Q: The target is anthranilate/aminodeoxychorismate synthase component II from a Planctomycetota bacterium: MLLIVDNRDSFTFNLVQALRGMGQEVRVRPASTLDARAVRALDPQRIVIGPGPGRPETAGASLEIIRAFAGALPILGVCLGHQAIAVQLGARLVVSRHLKHGQTTRITHSGVGLFRGLPSPLDQTRYNSLTIDPDSLPEELEITAHDGFGEIMGVRHRLWPLEGVQFHPEAIRSCRGIEVLRNFVEPWPSVPAEHAPSSVTTASTDTPELARHAP

The starting nanobody, numbered sequentially along its chain: QVQLQESGGGLVQAGGSLRLSCATSTHTSNLRSMAWFRQAPGKEREFVAVLFRKKGYTDYANSVKNRFTISRDNAKNTVYLQMNSLKPEDTAVYYCAAYTVRYSDGQTELQINWGQGTQVTVSS

Predicted structure:
Amino acid sequence: MLLIVDNRDSFTFNLVQALRGMGQEVRVRPASTLDARAVRALDPQRIVIGPGPGRPETAGASLEIIRAFAGALPILGVCLGHQAIAVQLGARLVVSRHLKHGQTTRITHSGVGLFRGLPSPLDQTRYNSLTIDPDSLPEELEITAHDGFGEIMGVRHRLWPLEGVQFHPEAIRSCRGIEVLRNFVEPWPSVPAEHAPSSVTTASTDTPELARHAP
Amino acid sequence: QVQLQESGGGLVQAGGSLRLSCATSTHTSNLRSMAWFRQAPGKEREFVAVLFRKKGYTDYANSVKNRFTISRDNAKNTVYLQMNSLKPEDTAVYYCAAYTVRYSDGQTELQINWGQGTQVTVSS
């Protein structure tokens, strides 16, 4: 089961439709009705922290959920949820005055994580007025996407399956946005038998990008 | 008010090397990143390379990876673009951009400033 933490955004419906179209068992709960205990009782396999208005500090239990479950199960943050991941790990937000007549933004990405198998650049829809201050990005997070100017558009944790995007992959005008979401829910490609569970695992010293996802 | 001055452009043969420089007038504490863009005739301005100040993170367009290197002189507000193994398709006007912060109306705001550009021409 995939839990969407709903931060009262009109795009939540698009997220639900996209993820259900990929065969996911999706449950939606308002962030204001959740805490870590309620999420444990739901027993999700994956969590999506959805978009929403305002700042992550006032987005219901979103920060508490990230704190409690980051490193324990896969988490994707979209827009506000991306900011919540960063803020929970110590980043600051600043105002973005990028003056575009807001349709799409060209995103340059690293080709890893959510972006594996995707061309760079990609045009994605964004609506944010706040963005991560690049100088405040904690050491645990690496940049996976940016707008070419220096605005961070995607991050992931170096060790944990914890990723965020500032843009809206669920929006109709986001080029290959469905594939970004698919990369979150699809299992990693099969690993050779010698990397399967065994008495001797070296995942911490010479880990390929695909092996980072699986504990 | 951030002023950016590119230098180091010119004519070079294919396979050659060139180093661009960009000096900025901004206070170091306000700088977040420096980037290089380029624009060939009849094309849109395209991303080339970025360097984030505090984390030292760098990234490159796929077309220039392993040939171009962005770097910064820690003692100066200057960034460089070392361009090796140049190809005719690298011919463009190269622009420096600075991504800075300022405090305005109780908020910290990110801004983008551009240099005037420097021409790079790679002959076959």
């Amino acid at each position: 089961m995939l839990l969407i933490v709903d931060n009262r955004d009109s795009f939540t419906f698009n997220l639900v439709q996209a993820l259900r179209g990929m065969g996911q068992e999706v449950r939606v709960r308002p962030a204001s009705t959740l805490d870590a205990r309620a999420v444990r009782a739901l027993d999700p396999q994956r969590i999506v922290i959805g978009p929403g208005p305002g700042r992550p500090e006032t987005a219901g239990a979103s920060l508490e959920i990230i704190r409690a479950f980051a490193g324990a199960l896969p988490i994707l943050g979209v827009c506000l949820g991306h900011q919540a991941i960063a803020v929970q790990l110590g980043a600051r937000l600043v105002v973005s005055r990028h003056l575009k007549h807001g349709q799409t933004t060209r995103i340059t990405h690293s080709g890893v994580g959510l972006f594996r198998g995707l061309p760079s650049p990609l045009d994605q829809t964004r609506y944010n007025s706040l963005t991560i201050d690049p100088d405040s990005l904690p050491e645990e997070l690496e940049i996976t996407a940016h707008d070419g100017f220096g605005e961070i558009m995607g991050v992931r944790h170096r060790l944990w399956p914890l990723e965020g995007v500032q843009f809206h992959p669920e929006a109709i005008r986001s080029c290959r946005g469905i594939e970004v979401l698919r990369n979150f829910v699809e299992p990693w490609p099969s690993v050779p038998a010698e990397h399967a569970p065994s008495s001797v695992t070296t995942a911490s010293t010479d880990t390929p990008e695909l092996a980072r996802h699986a504990p | 008010q951030v002023q950016l001055q590119e230098s180091g452009g010119g004519l070079v043969q294919a396979g050659g090397s060139l180093r661009l420089s960009c000096a900025t007038s901004t206070h170091t504490s306000n700088l977040r990143s420096m980037a290089w863009f380029r624009q060939a005739p009849g094309k849109e301005r395209e991303f080339v390379a970025v360097l984030f100040r505090k984390k030292g993170y760098t990234d490159y367009a796929n077309s220039v990876k392993n040939r171009f290197t962005i770097s910064r002189d820690n003692a100066k507000n200057t960034v460089y673009l070392q361009m090796n193994s140049l190809k005719p398709e690298d011919t463009a006007v190269y622009y420096c951009a600075a991504y800075t912060v300022r405090y305005s109306d109780g908020q910290t705001e990110l801004q983008i400033n551009w240099g005037q550009g420097t021409q790079v021409t790679v002959s076959s």

A: All structures and binding effects here are computed from modelled interfaces, not measured.

Q: In the binder, CDR1's R32 forms salt bridges with target D133 and D135. In CDR3, Y99 lies against target F149–E151, E109 pairs with target R97, and L110 makes a backbone hydrogen bond to target V95. With R32K/Y99F/E109T/L110F, does the predicted hold change?

A: Yes, it weakens greatly, and no reliable pose emerges. Lysine may not bridge two aspartates as arginine does, but any of the edits could be responsible.

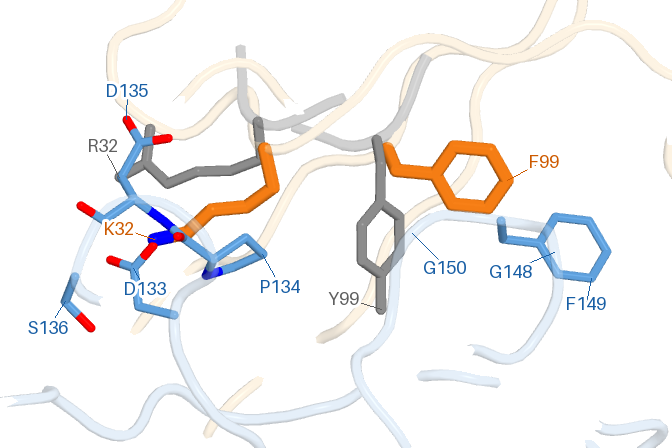
R32K and Y99F laid onto the earlier pose near target D133, D135 and F149, with old side chains gray, new ones orange and target residues blue. Here and below, any dashes link polar atoms that lie close in one sampled model; the discussion ignores those that don't recur across predictions.

Q: CDR2's F52 rests on target P134, I143, G150 and I152, Y99 meets target F149–E151, and CDR3's D105 has no steady partner. True or false: F52G/Y99S/D105R is predicted to bind less tightly than the incumbent.

A: True, far less, with no dependable pose. Removing two aromatic rings probably empties much of the nonpolar interface.

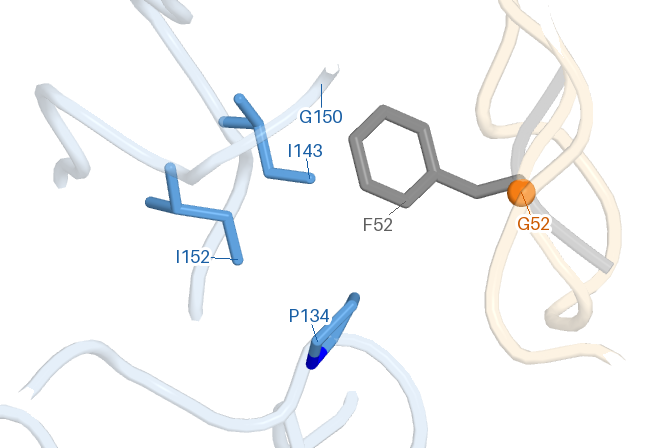
F52G beside target P134, I143, G150 and I152.

Q: CDR1's L31 grazes target D135, while in CDR2, R53 forms a salt bridge with that aspartate and D59 hydrogen-bonds to target H146. Tell me whether L31F/R53A/D59R affects predicted binding.

A: It seems to: binding weakens sharply and the placement becomes uncertain. Losing a charge pair and a hydrogen-bond acceptor together is a plausible cause.

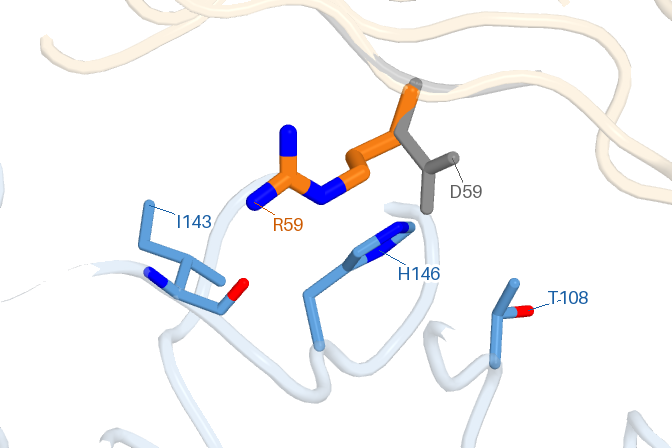
D59R laid onto the earlier pose near target T108, I143 and H146.

Q: CDR1's S33 brushes target F149 and G150, CDR2's Y57 leans on target I143, and L110 pairs with target V95's backbone. Assess whether S33I/Y57L/L110G damages predicted binding.

A: It does, severely, leaving no trustworthy pose. Glycine may loosen the backbone pairing, and isoleucine may fit poorly at 33.

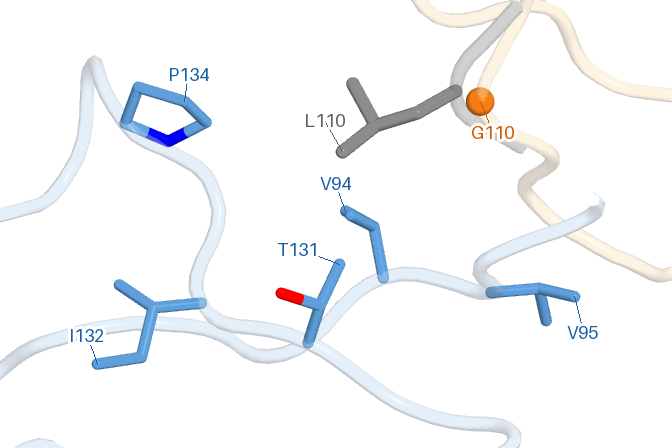
L110G laid onto the earlier pose near target V94, V95 and T131.

Q: E109 touches target V95 and forms a salt bridge with target R97. After E109A alone, is the binder expected to attach better?

A: Yes, it attaches better, and this becomes the incumbent. A109 keeps the V95 contact, while binder Y99 and I112 now meet target R97. Perhaps that arginine settles better against them once released from a salt bridge, which can be worth little when exposed to water.

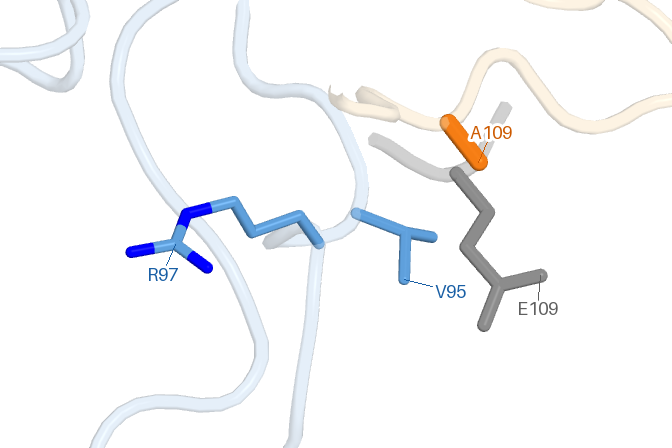
E109A beside target V95 and R97.

Q: R32 bridges target D133 and D135, CDR2's K55 now pairs with target E139, and L110 touches target V94 and V95. Does swapping in R32K/K55S/L110D alter the modelled hold?

A: Yes, it loses hold badly, with no convincing pose. Aspartate beside a valine may be costly, and R32K again cannot be judged separately.

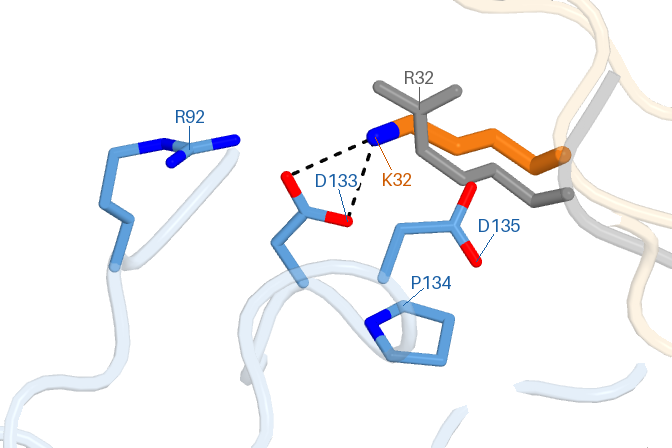
R32K beside target R92, D133, P134 and D135.

Q: Y57 touches target I143. Y99 contacts target R97 and F149–E151, hydrogen-bonding to E151, and CDR3's T108 meets target V94 and V95's backbone. True or false: Y57F/Y99L/T108E has lower predicted affinity than the incumbent.

A: False; it binds more tightly, and all three edits carry forward. F57 keeps I143, L99 sits against G150, and E108 retains the backbone bond while adding a salt bridge to target R92. Binder L110 also reaches target T131 and E151. The new charge pair may help, though no edit is isolated.

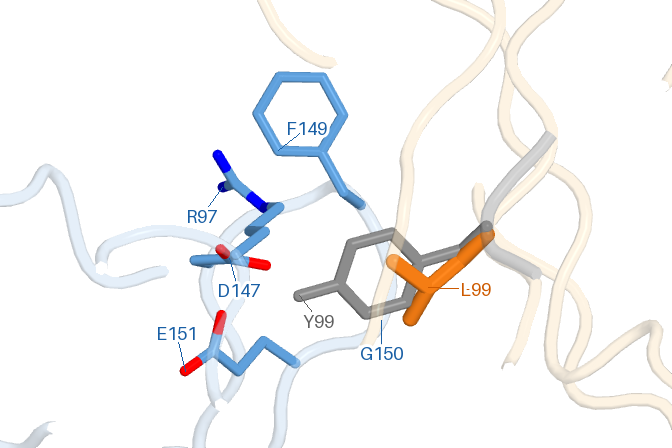
Y99L beside target R97, F149, G150 and E151.

Q: D59 bonds to target H146, L99 touches target G150, E108 pairs with target R92, and L110 rests on target V94, T131 and E151. Tell me whether D59L/L99T/E108W/L110M changes computed binding.

A: It seems to: binding drops steeply. M110 adds target P134 and W108 meets V94, but the H146 hydrogen bond and R92 salt bridge vanish, and T99 hardly reaches G150. Added nonpolar contact apparently cannot replace them.

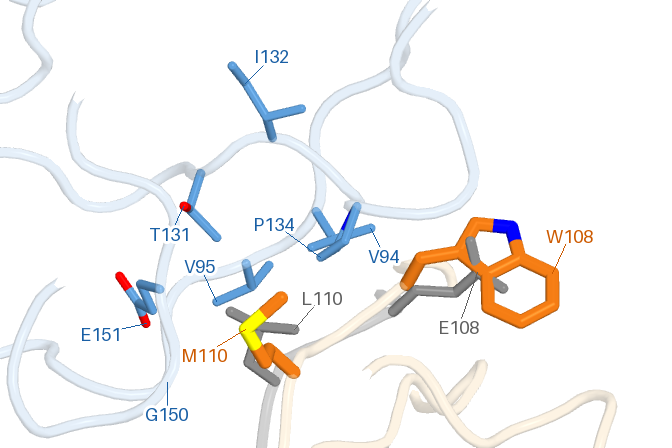
L110M and E108W beside target V94, V95, T131 and P134.

Q: K55 pairs with target E139, and L110 lies against target V94, T131 and E151. Assess whether K55Y/L110A harms predicted binding.

A: It does, heavily, and no pose is reliable. Alanine probably leaves a gap where leucine sat, though the tyrosine may contribute.

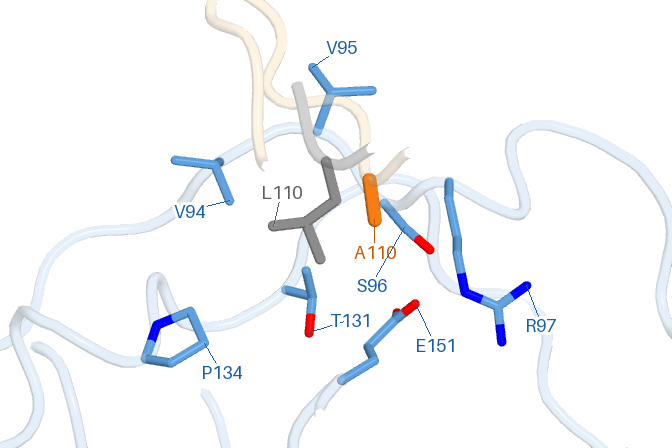
L110A laid onto the earlier pose near target V94, T131 and E151.

Q: S33 now hydrogen-bonds to target F149's backbone, L99 meets target G150, CDR3's V101 skims target V94 and D133, and A109 touches target V95. Is attachment predicted to improve with S33A/L99I/V101L/A109E?

A: No, it attaches far less well. L101 gains V94 and E109 touches target R97, but A33 loses the hydrogen bond and I99 only grazes F149. Those losses may combine with the cost of undoing E109A.

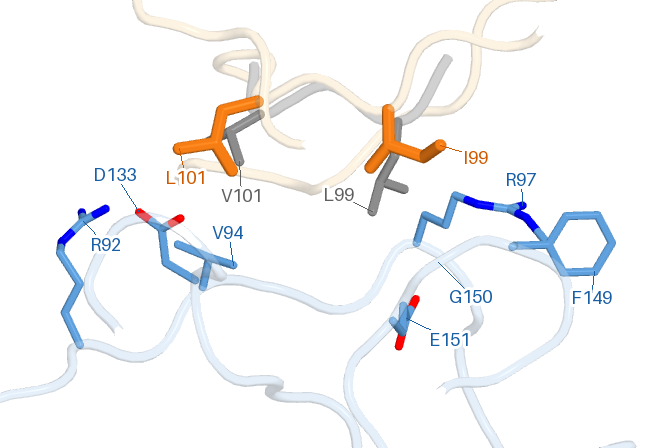
L99I and V101L beside target V94, F149 and G150.

Q: S33, K55, L99 and A109 contact target F149, E139, G150 and V95, respectively. If we swap in S33A/K55V/L99Q/A109P, does the predicted grip differ?

A: Yes, it is much weaker, without a credible pose. Proline could distort the stretch that pairs with target V95, and glutamine puts a polar group in a largely nonpolar spot.

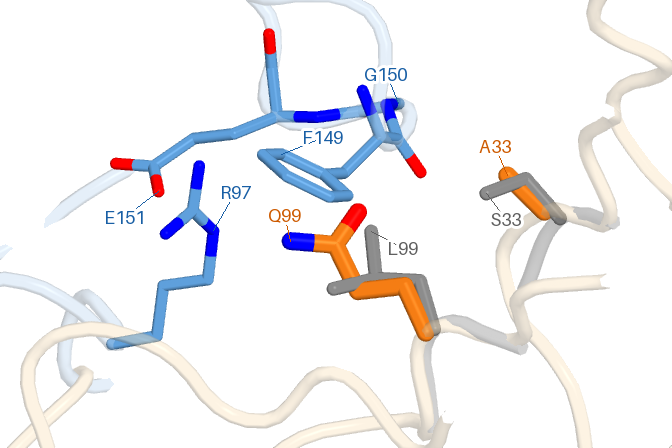
L99Q and S33A laid onto the earlier pose near target F149, G150 and E151.

Q: S33 bonds to target F149, CDR2's V50 lightly touches target H146 and G148–G150, D59 bonds to target H146, and L99 meets target G150. True or false: S33Y/V50T/D59N/L99A is expected to bind less tightly than the incumbent.

A: True, by a wide margin. Y33 bonds to the F149 and G150 backbones and N59 keeps the H146 bond, but T50 and A99 have no steady partners. Binder F47 and F52 lose target G148 and G150, respectively, suggesting that tyrosine displaces its neighbours.

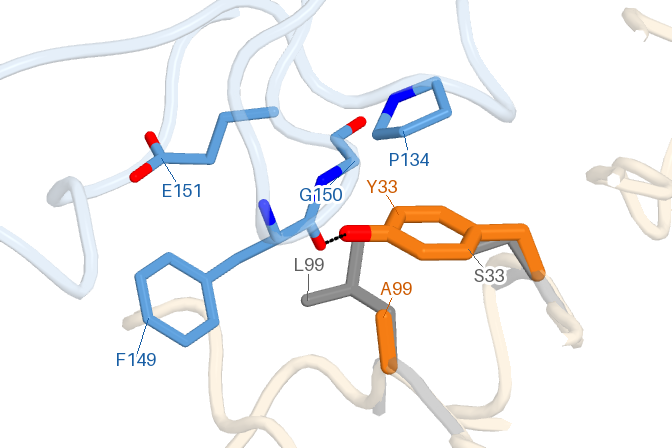
S33Y and L99A near target P134, F149 and G150, with the old binder laid onto the new pose.

Q: S33 bonds to target F149, F52 covers target P134, I143 and G150, and V101 brushes target V94 and D133. Tell me whether S33F/F52H/V101I affects modelled binding.

A: It seems to: binding weakens greatly. F33 meets P134 and G150 but loses the hydrogen bond, and I101 contacts V94. H52 bonds to target D135 while giving up I143 and G150, probably a poor trade on this nonpolar patch.

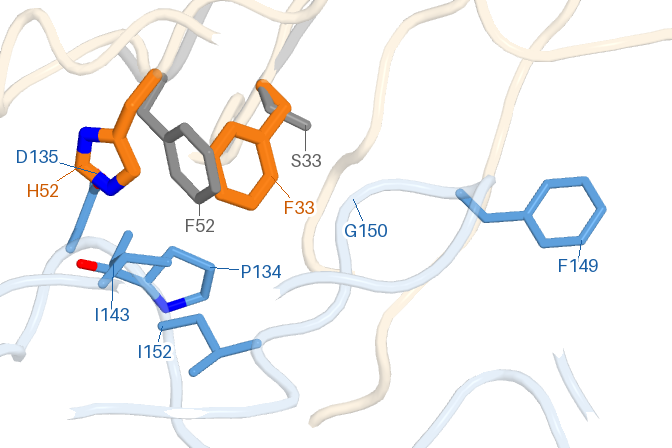
F52H and S33F beside target P134, D135, I143 and G150.

Q: K55 forms a salt bridge with target E139, and CDR3's I112 lies against target R97 and F149. Assess whether K55I/I112V hurts predicted binding.

A: It doesn't; binding improves, making this the incumbent. V112 keeps both contacts, while I55 only brushes target L137 and I143. The salt bridge appears dispensable, but the contacts don't explain the gain.

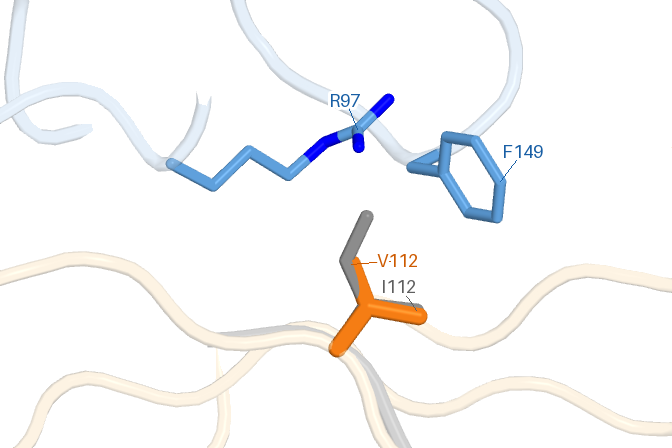
I112V beside target R97 and F149.

Q: L31 grazes target D135, I55 grazes target L137 and I143, F57 rests on I143, and D59 bonds to target H146. After L31I/I55W/F57Y/D59L, is the binder predicted to attach better?

A: No, far less well. This is despite W55 bonding to L137's backbone and Y57 to target L141 and R158; I31 changes little. L59 touches target S110 and H146 but loses the hydrogen bond, which may outweigh those additions.

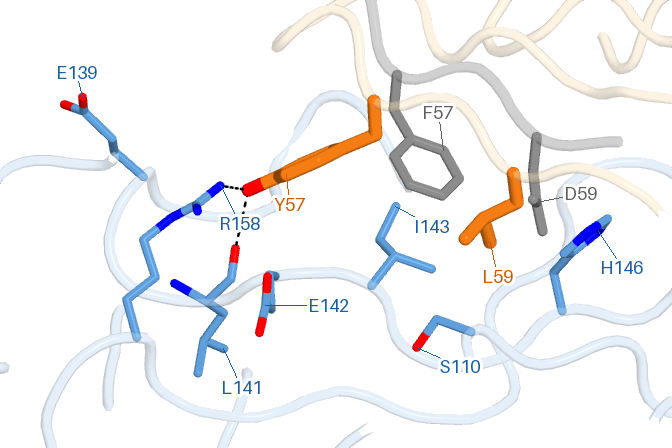
F57Y and D59L beside target L141, I143, H146 and R158.

Q: CDR1's N30 and CDR3's R102 and Q111 have no steady partners, while Q107 contacts target V95. Does N30S/R102V/Q107T/Q111D change the expected hold?

A: Yes, it holds on better and becomes the incumbent. S30 stays free, while V102, T107 and D111 only skim target R97, V95 and H98, respectively. The benefit may be indirect: binder A109 now touches R97, and L110 gains a backbone bond to R97 and contact with target P134.

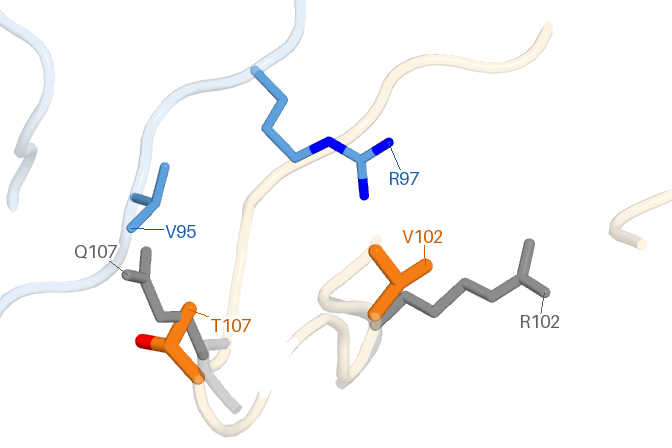
Q107T and R102V beside target V95 and R97.

Q: L31 brushes target D135, S33 bonds to target F149, F57 leans on target I143, and CDR3's Y103 has no steady partner. True or false: L31I/S33T/F57R/Y103V has weaker predicted binding than the incumbent.

A: True, it binds less tightly. T33 keeps the hydrogen bond, R57 adds one to I143's backbone, and I31 and V103 make no steady contact. Binder F52 loses target I152 and L99 loses F149, so the central fit may have loosened.

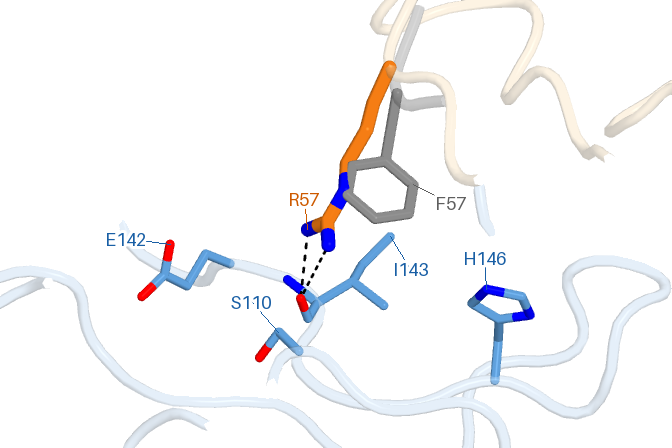
F57R beside target S110, E142, I143 and H146.

Q: Which design is best overall?

A: The N30S/K55I/Y57F/Y99L/R102V/Q107T/T108E/E109A/Q111D/I112V variant, with a confidently modelled interface and far better predicted binding than the start: QVQLQESGGGLVQAGGSLRLSCATSTHTSSLRSMAWFRQAPGKEREFVAVLFRKIGFTDYANSVKNRFTISRDNAKNTVYLQMNSLKPEDTAVYYCAALTVVYSDGTEALDVNWGQGTQVTVSS

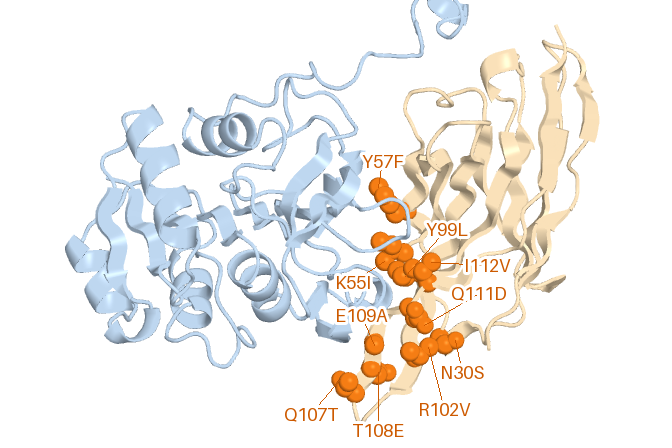
The final complex, with the target pale blue, the binder pale orange and side chains changed from the start as orange spheres.

Q: What does this target want from a binder?

A: The predictions favor nonpolar cover for target F149, from binder F37, A97, L99, V112 and W114, with binder F47 beside target G148 and aromatic F52 and F57 around target I143. They also favor CDR3 backbone pairing with target V95 and R97, using glutamate at 108 toward target R92, a small alanine at 109 and leucine at 110.

The favored polar anchors are binder R32 and R53 facing the target's D133/D135 patch, a small S33 bonding to target F149's backbone, and D59 facing target H146.

They argue against bulk at binder 33, small or polar replacements at 52 and 99, and replacing D59 or L110, although those edits were only tried alongside others. Extra contacts alone are a poor guide: salt bridges at binder 55 and 109 were lost while predicted binding improved.